A binder for this site on a bacterial RelE/StbE family addiction module toxin faces a mixed chemical problem. A strand edge offers backbone hydrogen bonds, while the helices beside it mingle nonpolar side chains with lysines and arginines, which are costly to strip of water.

Target sequence: MAWSIEFTPRAAKSFRKLDKPVQKQISKFLREVAELDDPRVRGKGLVADKSGLWRWRVGDYRVIVSILDEAVVVNVIDVGHRRNIYL

Starting minibinder, 64 residues: MKKDKEDKYSIRLDKKKNLLYASLRFGGKTFEITFKAKDKDDDDFFAEAFEALEAIAKEAEKKQ

All structures and binding changes here are computed predictions, not laboratory observations. Each trial mutates the running best, initially the starting design. Residues belong to the binder unless marked as the target's.

Trial 1. What does A47→P do to a helix position that only grazes target F15, K20 and Q23?

Result: Predicted binding is about the same, and the mutation is dropped. Proline rests against target Q23, apparently adding little.

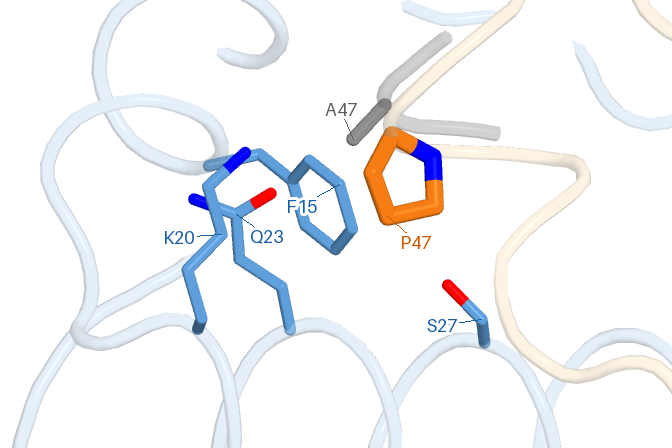
A47→P near target F15, K20, Q23 and S27, with the old side chain gray, the new one orange and target residues blue. Each close-up shows one of several predicted models, with close polar atoms joined by dashes; only those that persist from model to model count as bonds in the text.

Trial 2. Strand residue I11 forms a backbone hydrogen bond with target I5. What follows from I11→G?

Result: The variant is predicted to bind worse, with no reliable placement on the target. Glycine's flexibility may loosen the pairing strand.

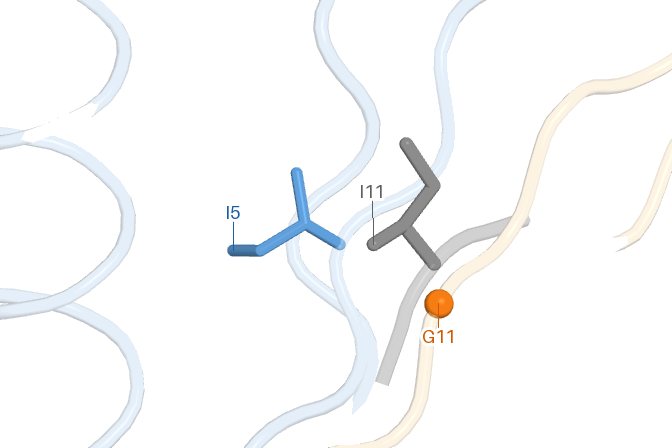
I11→G beside target I5.

Trial 3. Loop residue K40 has a backbone hydrogen bond to target R31, and helix residue F50 lies against target F7, A12, F15 and R16. How do K40→E and F50→Y fare?

Result: They are predicted to bind worse, and the bound arrangement is uncertain. Burying tyrosine's hydroxyl could be costly, but neither mutation is isolated.

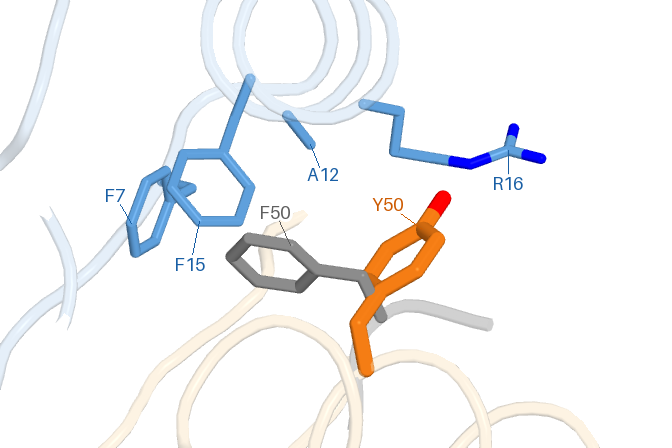
F50→Y among target F7, A12, F15 and R16.

Trial 4. Y9 pairs with the backbone of target F7 and touches target P9 and A12, F50 covers the nonpolar patch, and helix residue E51 skims target R16. What about Y9→P, F50→K and E51→Q?

Result: Worse binding is predicted, without a dependable complex. Proline lacks the amide hydrogen used in strand pairing, and lysine brings charge to an oily surface; either could hurt.

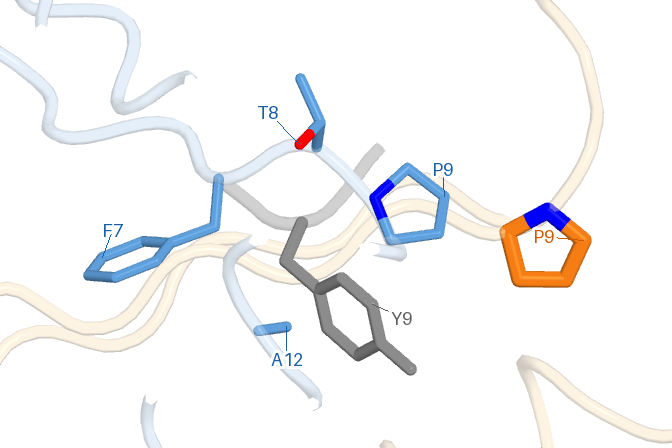
Y9→P, overlaid on the earlier pose, near target F7, T8, P9 and A12.

Trial 5. What happens with I11→L in the pairing strand, F50→D at that patch, and D42→E in a loop brushing target R31?

Result: This design is predicted to bind worse and cannot be placed with confidence. Aspartate against aromatic rings is a plausible cause, though untested alone.

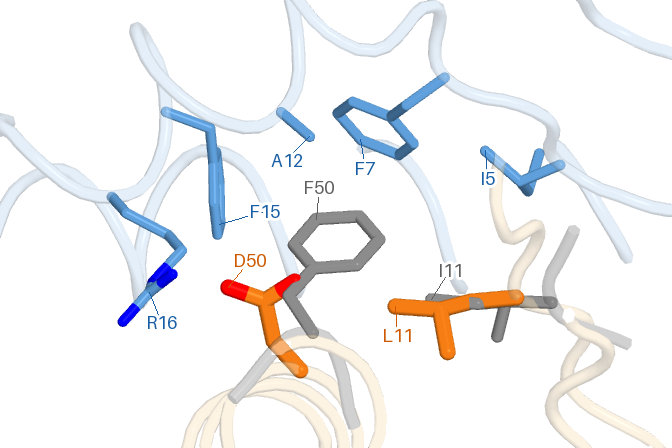
F50→D and I11→L, overlaid on the earlier pose, near target I5, F7 and F15.

Trial 6. How does K40→Q affect the loop that hydrogen-bonds to target R31?

Result: Predicted binding hardly changes, so the starting design stays. Glutamine makes no lasting contact, suggesting that this bond is dispensable.

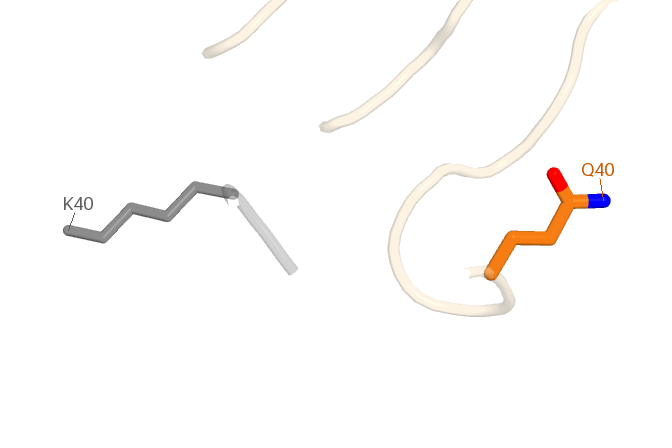
K40→Q, with the old binder overlaid on the new pose.

Trial 7. I11 offers only its backbone bond to target I5. What does I11→F change?

Result: It is predicted to bind better and becomes the running best. Phenylalanine keeps the bond and leans on target I5 and F7, probably reinforcing the strand pairing with buried nonpolar surface.

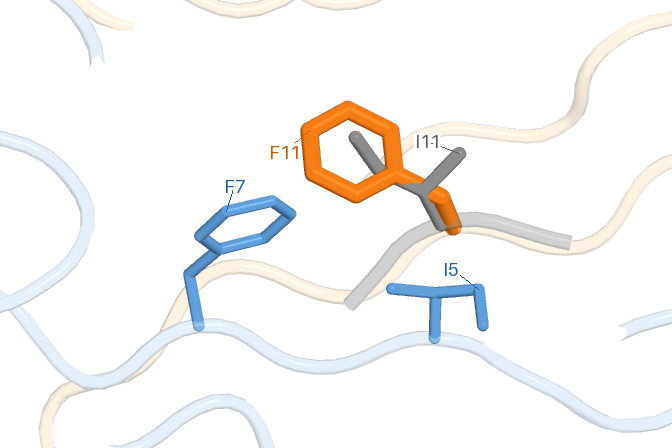
I11→F beside target I5 and F7.

Trial 8. F11 touches target I5 and F7, while helix residue E54 forms a salt bridge with target R16. What comes of F11→M and E54→S?

Result: The pair is predicted to bind worse. Methionine keeps the backbone bond but stops packing against target I5; serine touches target R16 without the bridge. Either loss might matter, despite a new contact between F46 and target R31.

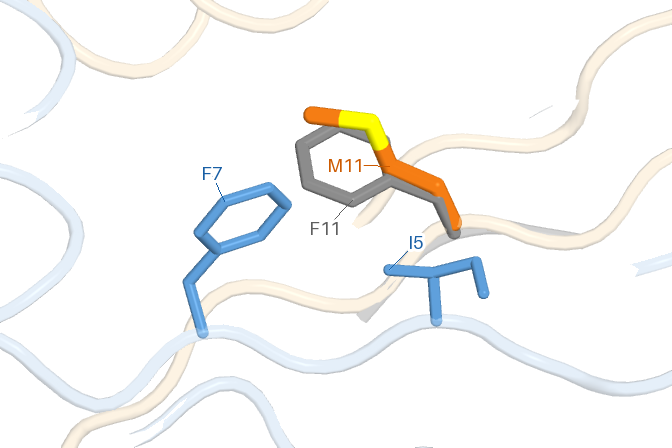
F11→M beside target I5 and F7.

Trial 9. Strand residue L13 touches target R31, helix residue F46 meets target I5, F15 and S27, and F50 covers its patch. How do L13→W, F46→M and F50→M fare?

Result: Better binding is predicted, and all three are kept. Tryptophan spans target I5, R31 and A34, M46 adds target F7 and L30, and M50 retains its predecessor's partners. A broad ring and flexible methionines may fit more closely, though the credit cannot be divided.

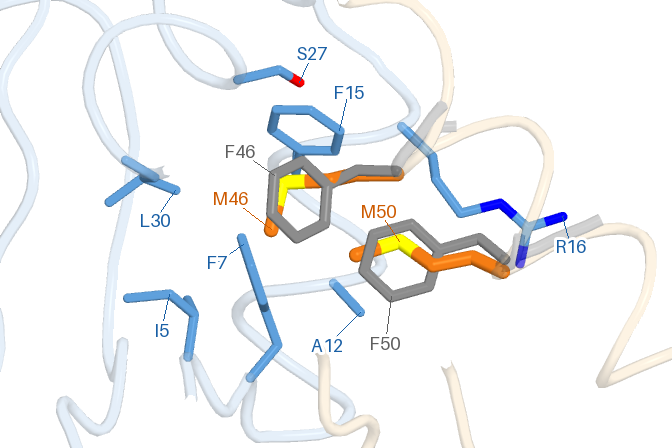
F46→M and F50→M among target I5, F7, F15, R16 and L30.

Trial 10. F11 and M50 both touch target F7, and loop residue D41 grazes target R31. What about F11→L, D41→Q and M50→I?

Result: The prediction is essentially level, so none is kept. Leucine stops packing against target I5, isoleucine loses target A12, and glutamine has no steady partner. Both nonpolar replacements still reach target F7, which may suffice.

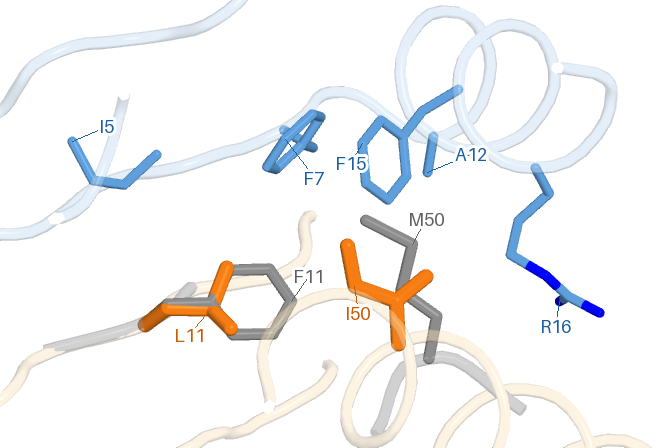
M50→I and F11→L near target I5, F7, A12 and F15.

Trial 11. Y9 pairs with target F7 and touches target A12. Does Y9→F matter?

Result: It is predicted to bind about as well, and Y9 stays. Both interactions survive, so the hydroxyl seems unimportant.

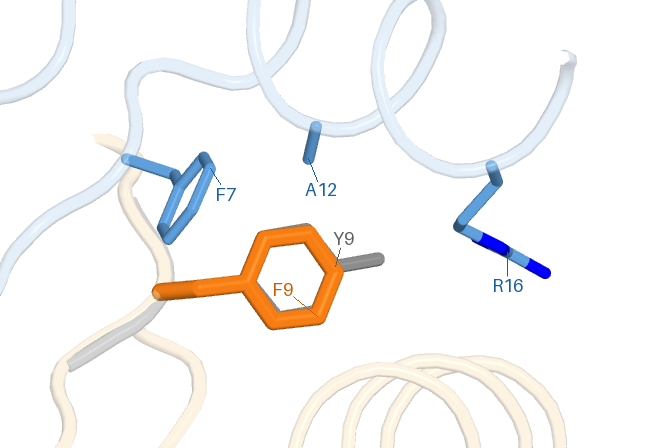
Y9→F near target F7, A12 and R16.

Trial 12. Strand residue K8 forms a salt bridge with target E6, and loop residue K15 touches target E35. What do K8→R and K15→E bring?

Result: Little changes in predicted binding, and neither is kept. Arginine trades the bridge for a hydrogen bond to target N75. Glutamate bridges to target R31 but sits near the like charge of target E35, so gains and losses may cancel.

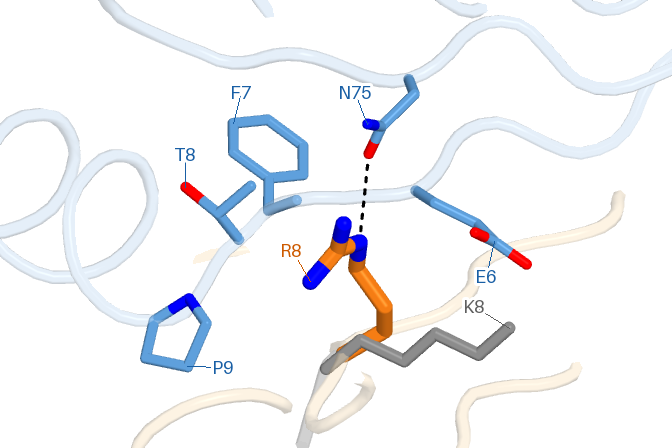
K8→R near target E6, T8 and N75.

Trial 13. Helix residue F45 has no persistent target contact in the running best. What does F45→V do?

Result: The variant is predicted to bind better and is carried forward. Valine makes no steady contact either. Elsewhere E51 gains a salt bridge to target R16, while some packing against target I5 and L30 disappears; the contacts give no clear explanation.

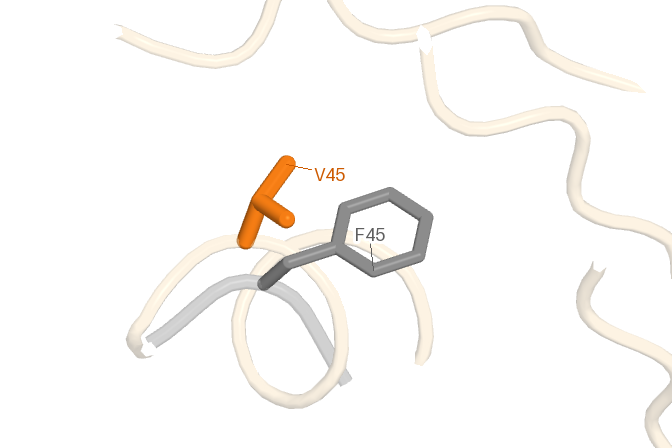
F45→V in the binder's helix.

Trial 14. A47 skims target F15 and Q23, and E54 bridges to target R16. What follows from A47→P with E54→A?

Result: Together they are predicted to bind better, and both join the running best. Proline nestles against target F15, Q23 and S27, while alanine touches target R16, still bridged by E51. Proline's fit is broader than in trial 1 and may help, but its effect is not separated from alanine's.

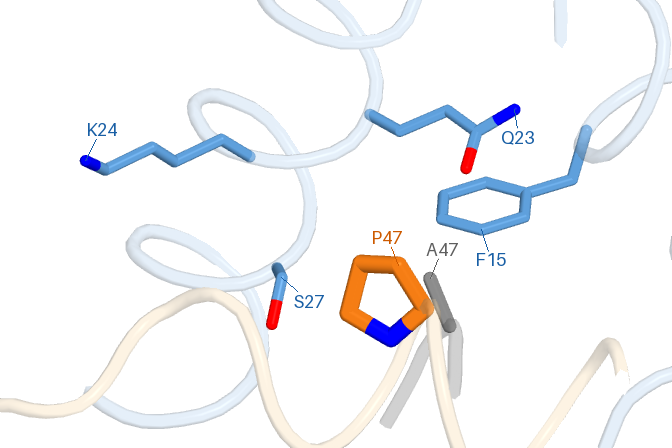
A47→P near target F15, Q23, K24 and S27.

Trial 15. Y9 touches target P9 and A12, loop residue A37 has no steady partner, and E51 both bridges to and lies along target R16. How do Y9→F, A37→I and E51→D fare?

Result: The prediction is for worse binding. Phenylalanine loses target P9, and isoleucine finds no partner. The shorter aspartate bridges to target R16 and K20 without packing, so reduced surface contact may be responsible.

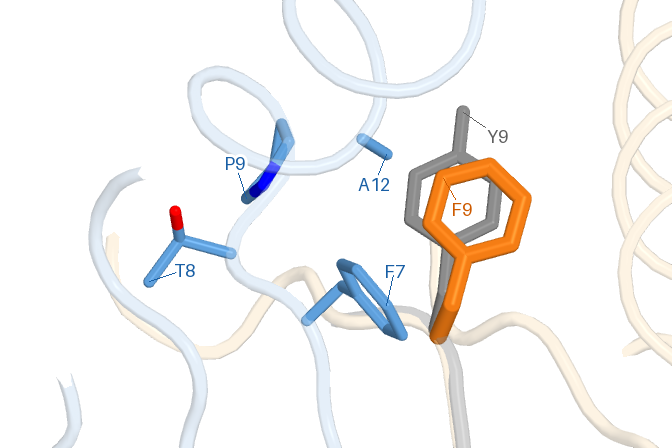
Y9→F near target F7, T8, P9 and A12.

Trial 16. Loop residue K3 lacks a stable contact, F11 touches target F7, and A54 touches target R16. What about K3→R, F11→L and A54→L?

Result: Binding is predicted to be similar, leaving the running best unchanged. Arginine bridges to target E6, L11 keeps target F7, and L54 adds target A12, while M50 loses target R16. Added contacts need not yield a net gain.

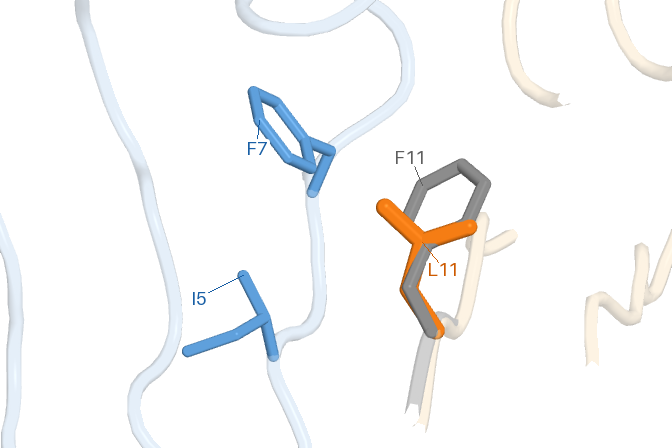
F11→L beside target I5 and F7.

Trial 17. Loop residue K38 makes no lasting target contact. What is the effect of K38→T?

Result: It is predicted to bind worse. Threonine only brushes target R31, which loses its bonds to K40 and D41, while D42 gains a bridge to target K28. The mutation probably acts indirectly by rearranging the loop.

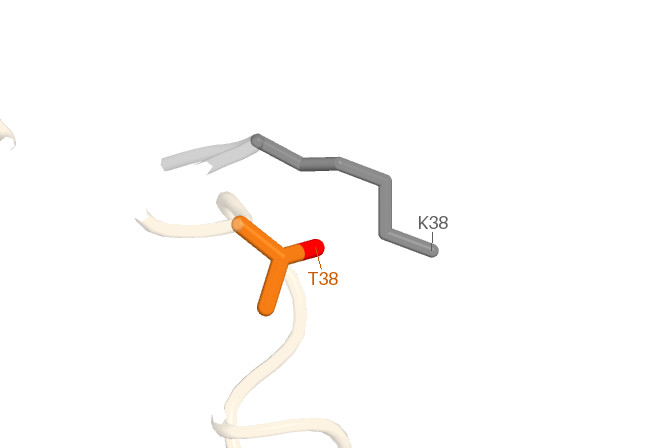
K38→T in the binder's loop.

Trial 18. K3 has no steady partner, F11 touches target F7, and loop residue D43 bridges to target R31 and has a backbone bond to target S27. What do K3→T, F11→I and D43→F do?

Result: This combination is predicted to bind worse. Threonine stays unengaged, isoleucine keeps only its backbone bond, and F43 touches target S27 and K28 without either polar link. D41 also loses its bridge to target R31. Lost packing and lost charge pairing may both contribute.

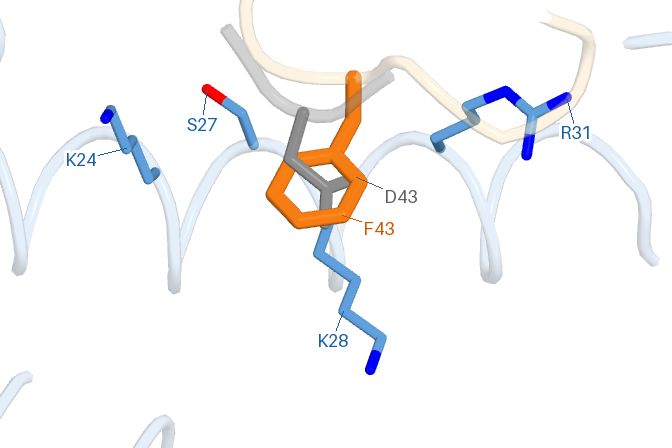
D43→F near target K24, S27, K28 and R31.

The overall best comes from trial 14 and carries I11→F, L13→W, F45→V, F46→M, A47→P, F50→M and E54→A. It is predicted to bind far better than the start, with a confidently modelled interface.

Final sequence: MKKDKEDKYSFRWDKKKNLLYASLRFGGKTFEITFKAKDKDDDDVMPEAMEALAAIAKEAEKKQ

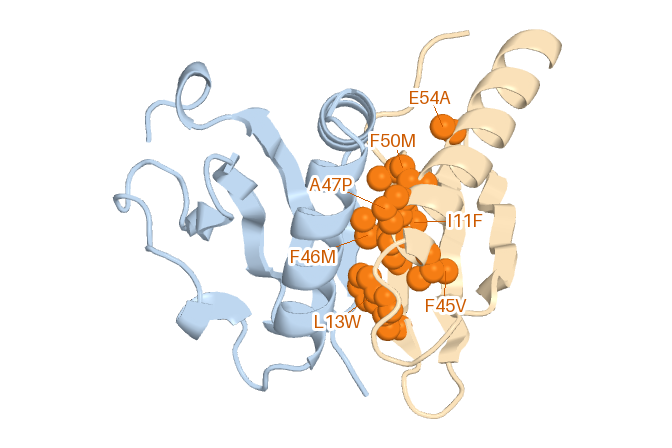
The final complex, with the target pale blue, the binder pale orange and side chains that differ from the start as orange spheres.

The predictions favor a strand that pairs with target F7 and I5 through positions 9 and 11. Position 9 accepts tyrosine or phenylalanine, and position 11 does best with a side chain that reaches target F7, such as phenylalanine or leucine. Nonpolar coverage comes from W13, M46, P47 and M50, all adopted in combinations. Around them, K8 and K15 meet target E6 and E35, acidic D41 and D43 meet target R31, and E51 meets target R16. Valine at 45 and lysine at 38 are favored despite lacking steady contacts.

The predictions disfavor glycine at 11 and threonine at 38. Less certainly, because these came with other mutations, they disfavor proline at 9, polar or charged groups at 50, and removing the acid at 43.